The surface our binder covers has two parts: the exposed edge of a β-sheet and, beside it, a helix with a short loop leading into it. It belongs to an acetolactate synthase 3 regulatory subunit domain protein from Chromatiales. All the structures and binding effects here are computed, not measured, and they may be mistaken.

The target sequence: MNHTLRMTIQKVEGAIIRLLGLIERRGFSVTGMNAHADEAAQRVEITVHVNSSGRSIETLAKQIEKLYDVHSVACLTAAEPRPVLKESVAC

The starting binder: NFYIEFPKSRAQRILAIIIAENILMINSKESIEEEVKKQMKIYEKLAKKYGIEKVYNFLEKILKEGKLPPKTKQILKRIIEKLKKKLENQ

Modelled complex:
């Protein structure tokens, strides 16, 4: 099952490792990432594509929200799964 | 600014995650030479843990497939050249 998470996080050393590490520890495989670093705001806007079998993406999103580094989480679990090699422009 | 696809192997994904953060955390205010020095220290440590070929191959993938800022591309090209020389000297 493929899911897409859109997040805004603090641009601090270790924030991305902690975020993706949590995702991996909860049994989701990170398959892709698109990121934009905003130096002026000291934030990273990050979209992460994950794959799992039968795990709750909503539970993962709640766990991600608890991270100190994370400002926001949106789960893009609409009926349109991530197409292979296509951009996610519907966001 | 940049897109990356991660390996299917979990061990290789851990390496890729570390590399991806280091690239995203490149200081745009720092000189290219200073950033290359900082980044090389990190990649030399990673090469000892995971193997220099794996580090080199993933960095090349990011450079080829990533949509990177021009300064970041310059830094990465320098790093890849330095790692390639180390591979040839093994």
């Amino acid at each position: 099952m493929n899911h897409t998470l859109r997040m805004t996080i603090q641009k601090v050393e270790g924030a991305i490792i902690r975020l993706l590490g949590l995702i991996e520890r909860r049994g989701f495989s990170v398959t892709g990432m698109n990121a934009h670093a905003d130096e002026a705001a000291q934030r990273v806007e990050i979209t992460v594509h994950v794959n799992s079998s039968g795990r709750s993406i909503e539970t993962l999103a709640k766990q991600i929200e608890k991270l100190y580094d994370v400002h926001s989480v949106a789960c893009l679990t609409a009926a349109e799964p991530r197409p292979v090699l296509k951009e996610s422009v519907a966001c | 600014n940049f897109y990356i696809e991660f390996p299917k192997s979990r061990a290789q994904r851990i390496l890729a995650i570390i590399i991806a953060e280091n690239i995203l955390m490149i200081n745009s205010k720092e000189s290219i030479e200073e950033e290359v020095k900082k980044q090389m220290k990190i990649y030399e440590k990673l090469a000892k843990k995971y193997g220099i070929e794996k580090v080199y191959n993933f960095l090349e993938k990011i450079l080829k497939e990533g949509k990177l800022p021009p300064k970041t591309k310059q830094i990465l090209k320098r790093i890849i050249e330095k790692l390639k020389k180390k591979l040839e000297n093994q």

The binder's first strand pairs with the target's edge strand, through backbone hydrogen bonds from F2, I4 and F6 to target A35, M33 and T31. Its first helix lies across the target helix, with R10 and R13 near target E24 and with E21 near target G14 through I17. Each variant is compared with the parent sequence, meaning the best design so far.

Should E21Y be considered a gain-of-binding variant? No, it is predicted to lose a great deal of binding. Binder E21 hydrogen-bonds to the backbone of target G14, A15, I16 and I17, and with tyrosine no reliable complex emerges. A helix begins with unpaired NH groups that suit a carboxylate, and a bulky ring probably cannot cap them.

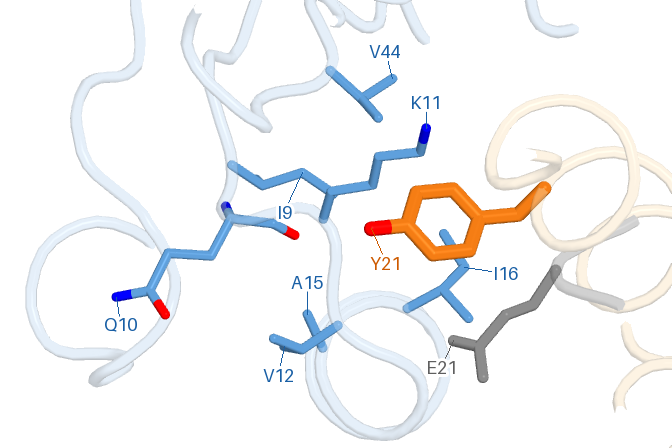
E21Y near target V12, A15 and I16, with the old side chain gray, the new one orange and target residues blue. Dashes in these pictures mark polar contacts in a single prediction; some don't hold up in repeat predictions, and the text doesn't count them.

I'm tempted to drop Y3D/R13F from the panel. Would that mean missing a better binder? No, drop it; predicted binding declines steeply. Binder Y3 rests on target M33 and N34, while R13 forms a salt bridge with target E24 and a hydrogen bond with S29. The variant gives up both the ring and the positive charge and has no dependable placement. Either loss could be responsible.

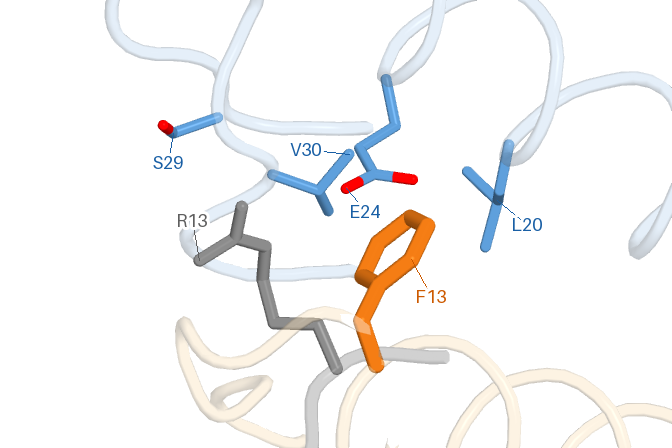
R13F with target L20, E24, S29 and V30.

Would M25E bind less well than the parent sequence? Yes, far less well, by prediction. Binder M25 lies against target K11 and V12, and with glutamate the model cannot settle on a complex. Despite the nearby lysine, this spot seems to prefer a nonpolar chain, and target E13 may repel an acid.

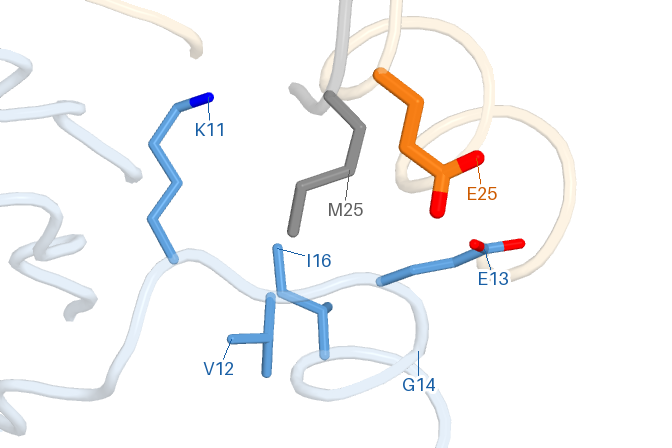
M25E beside the target loop at K11, V12 and E13.

Does Y3I/F6I help or hurt? It hurts badly in the prediction, and the binder's position becomes uncertain. Binder F6 spreads over target V30 through M33, next to where Y3 sits. Isoleucine suits a strand but may cover too little surface, though we cannot tell which ring is missed more.

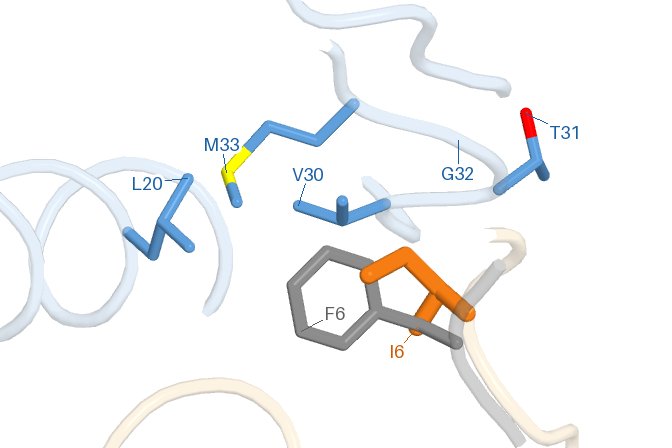
F6I with target L20 and V30 through M33.

Does I18H/L24V count as a gain-of-binding variant? Yes, it is predicted to gain binding, and it becomes the parent sequence. Binder H18 packs against target I17, which isoleucine only grazes. V24 keeps target I16 and trades A35 for V44. Binder F6 also reaches target L20 and binder A20 meets target M33, although E21 loses its bond to A15. The helix may be seating more snugly, but the credit belongs to the pair.

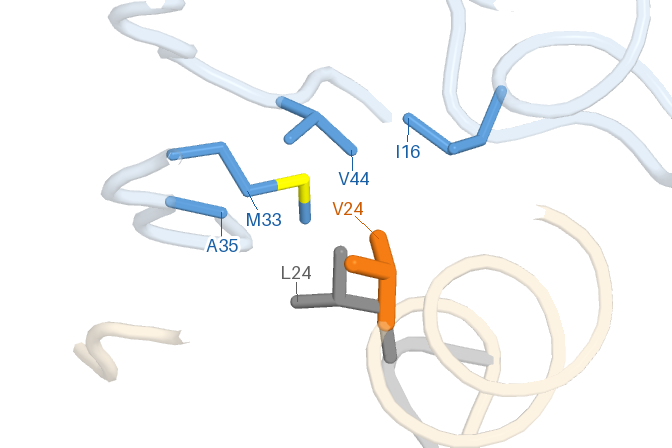
L24V among target I16, M33, A35 and V44.

Suppose I drop E5D/S28T. Would I miss a better binder? No, it is expected to bind about the same, so the parent stays. Before and after, binder position 5 just brushes target T31 and G32, and position 28 brushes target E39. These are conservative mutations at the margins.

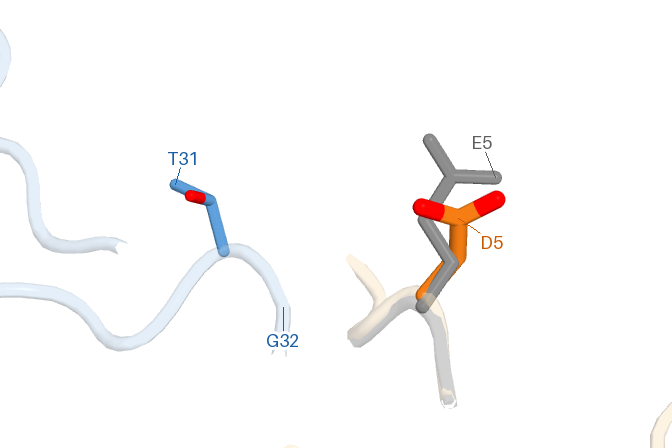
E5D beside target T31 and G32.

Would N22R/E30G bind less well than the parent? No, it is predicted to bind better, and we carry both mutations forward. Binder N22 has no lasting contact, whereas R22 forms a salt bridge with target E13. Binder M25 now touches E13 too, and E21 regains its bond to A15 while sitting close to E13's like charge. Binder I4 and F6 lose their packing on target M33. The salt bridge is a plausible cause of the gain, but G30, though it makes no steady contact, could contribute.

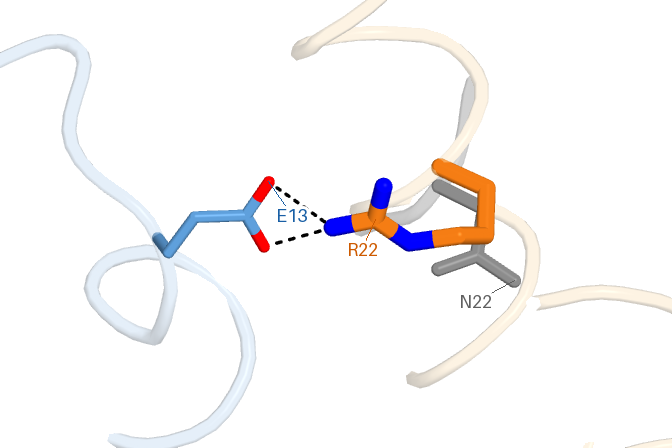
N22R and target E13.

Does A20E/E21M help or hurt? The prediction is that it hurts greatly, leaving no trustworthy complex. Methionine cannot reproduce binder E21's hydrogen bonds to the target helix, and glutamate puts a charge where the small binder A20 meets target M33. Either could be costly, and the result agrees with E21Y.

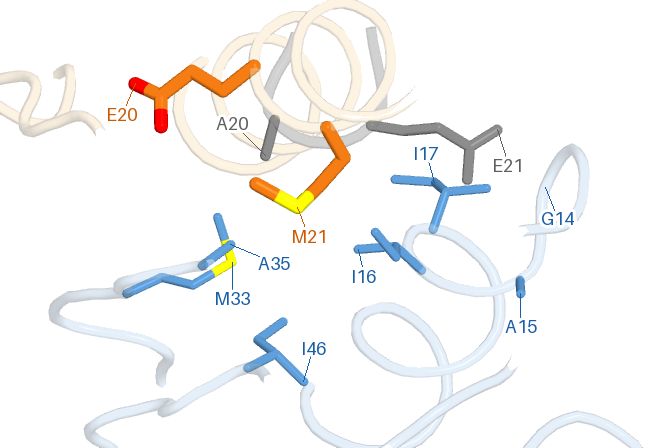
A20E/E21M with target G14 through I17 and M33.

Should we call N1F/R22I a gain-of-binding variant? No, it loses binding in the model. Binder position 1 moves from target H36 to N34, and I22 gives up the salt bridge to target E13. Binder H18 loses target I17 and E21 loses its A15 bond, while F6 recovers M33. This fits a useful role for R22 without isolating it.

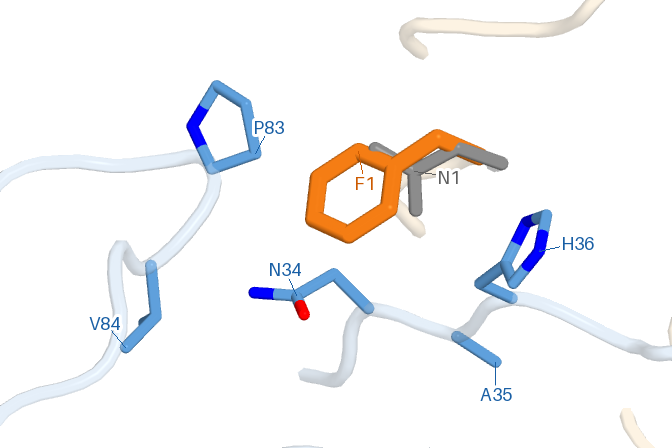
N1F near target N34, A35 and H36.

If I leave out F2I, am I missing a better binder? Yes, keep it; it is predicted to bind better and becomes the parent sequence. Binder I2 retains the backbone bond to target A35 but loses the ring's packing on M33 and A35, while binder I4 regains M33. Perhaps removing the ring lets the neighboring side chain settle against the target.

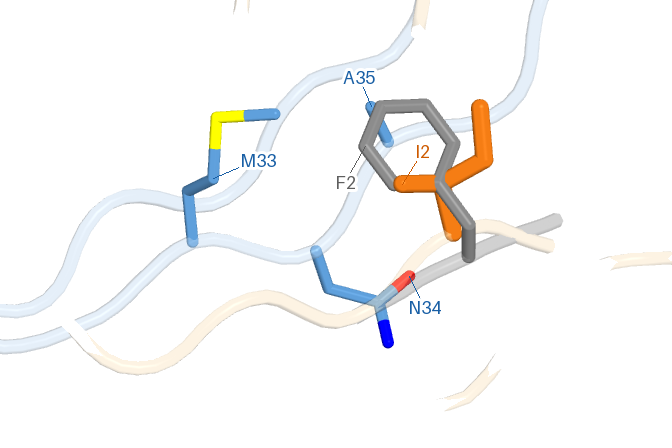
F2I alongside target M33, N34 and A35.

Would I2M/K86M bind less well than this parent? No, about as well by prediction, and we stay with the parent. Binder M2 keeps the backbone bond and packs on target A35. Binder Y3 picks up target G32, while N1 loses a hydrogen bond to H36, so the changes may cancel. Binder position 86 has no persistent contact either way.

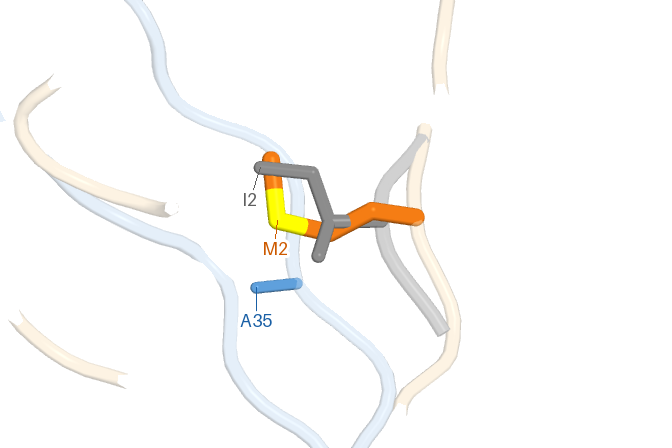
I2M next to target A35.

Does Y3K/P7V help or hurt? It hurts predicted binding severely. Binder K3 still touches target N34 but no longer M33, and position 7 only skims target V30 as either residue. Losing the ring's cover of M33 may matter, and so may losing proline's rigidity.

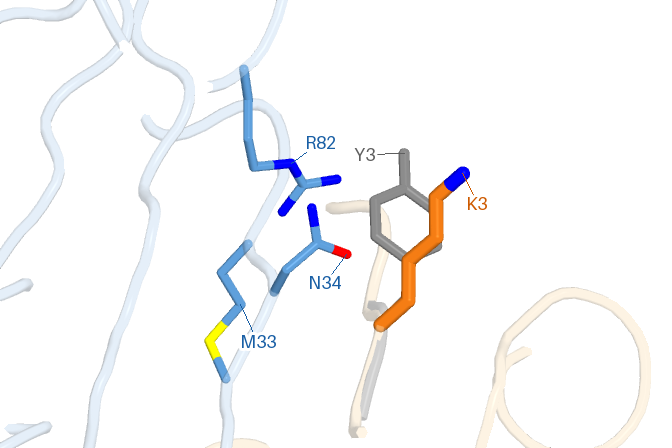
Y3K with target M33, N34 and R82.

Is I4K/F6S a gain-of-binding variant? No, the predicted loss is large. In the parent, binder I4 and F6 pair with the target strand and cover M33, with F6 extending to L20. Neither replacement holds a contact, and the binder shifts, losing its I2–A35, R10–E24 and R13–S29 links to the target. Polar side chains here probably remove the hydrophobic support for strand pairing.

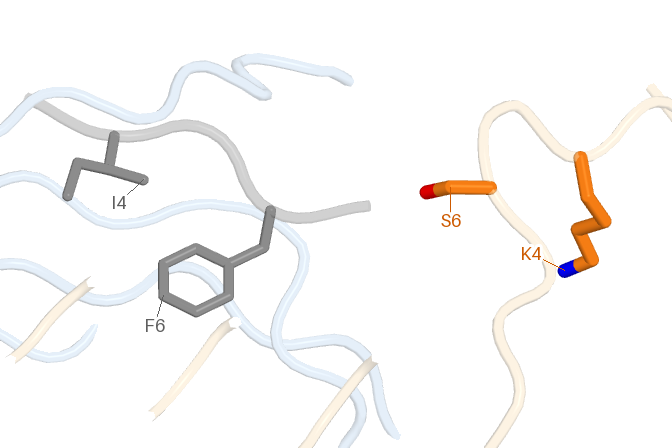
I4K/F6S, with the old binder laid onto the new pose and no target residue near enough to draw.

Would dropping I4V/R13H cost us a better binder? No, computed binding falls sharply. Binder V4 preserves isoleucine's contacts with target M33. H13 hydrogen-bonds to target E24 and the V30 backbone, but arginine's salt bridge and S29 bond are gone, as is binder R10's salt bridge to E24. The lost charge pairing is the likelier cause, though the smaller valine may add to it.

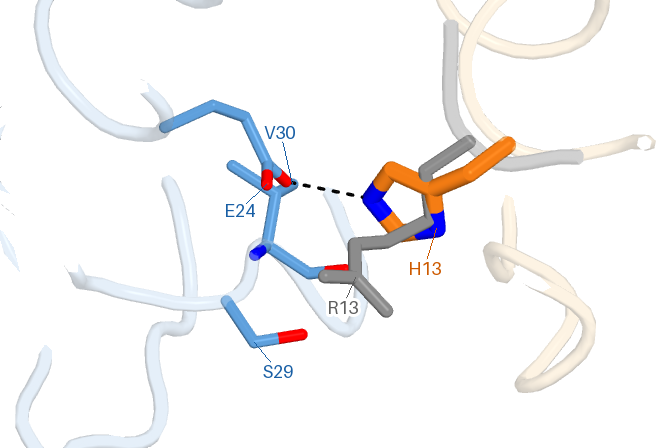
R13H with target E24, S29 and V30.

Would Y3W/I4N bind less well than the parent? Yes, it is expected to bind much less well. The backbone bond to target M33 passes from binder position 4 to W3, and N4 only brushes target T31 and G32. The binder's I2–A35, F6–L20 and R13–S29 contacts also disappear. The strand appears to slip out of register.

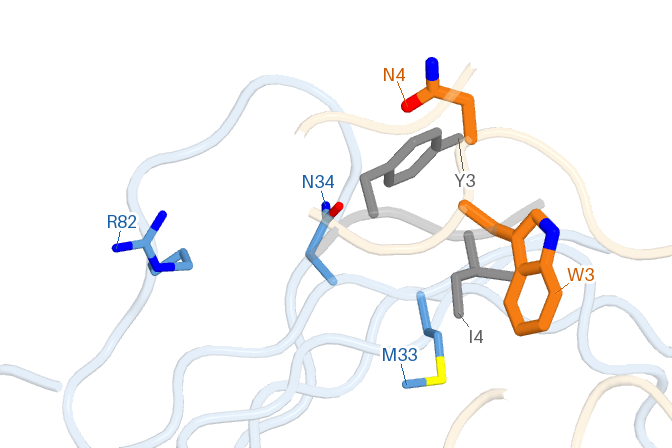
Y3W/I4N near target M33, N34 and R82.

Does P7A help or hurt? It hurts, according to the model. Both residues make only glancing contact with target V30, so the contacts do not explain it. Proline may steady the binder's turn from strand to helix.

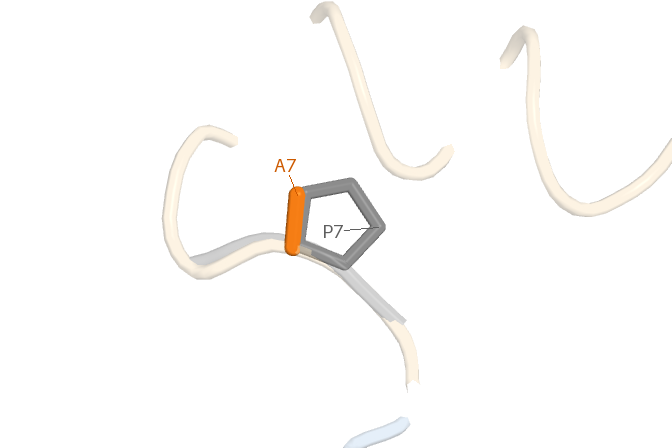
P7A, with no target residue near enough to draw.

The best design is therefore F2I/I18H/N22R/L24V/E30G, predicted to bind far better than the starting binder and modelled with a confident interface.

Its sequence: NIYIEFPKSRAQRILAIHIAERIVMINSKGSIEEEVKKQMKIYEKLAKKYGIEKVYNFLEKILKEGKLPPKTKQILKRIIEKLKKKLENQ

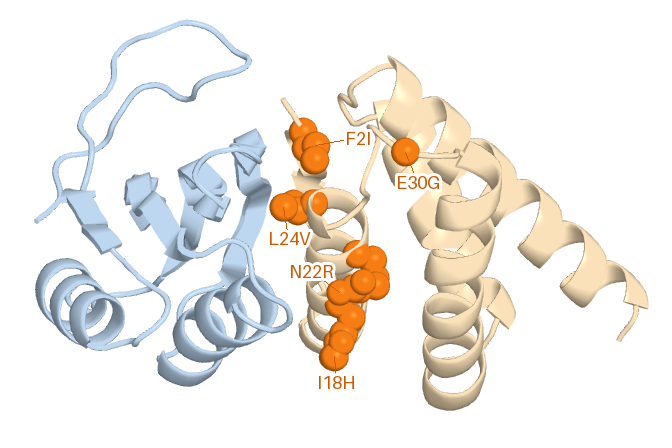
The final complex, with the target pale blue, the binder pale orange and side chains that differ from the start as orange spheres.

So what does this target want? The predictions favor a binder strand paired with target T31, M33 and A35, carrying tyrosine at 3 and hydrophobic I4 and F6, and followed by proline at 7. Isoleucine beats phenylalanine at 2, and methionine appears tolerated.

On the binder helix, they favor E21 to cap the target helix and nonpolar M25 against the preceding loop. With less certainty, since these were changed in pairs, they favor arginines at 13 and 22 facing target E24 and E13, a small A20, and H18 together with V24. They argue against removing the carboxylate at 21, placing an acid at 25, or putting polar side chains at 4 and 6.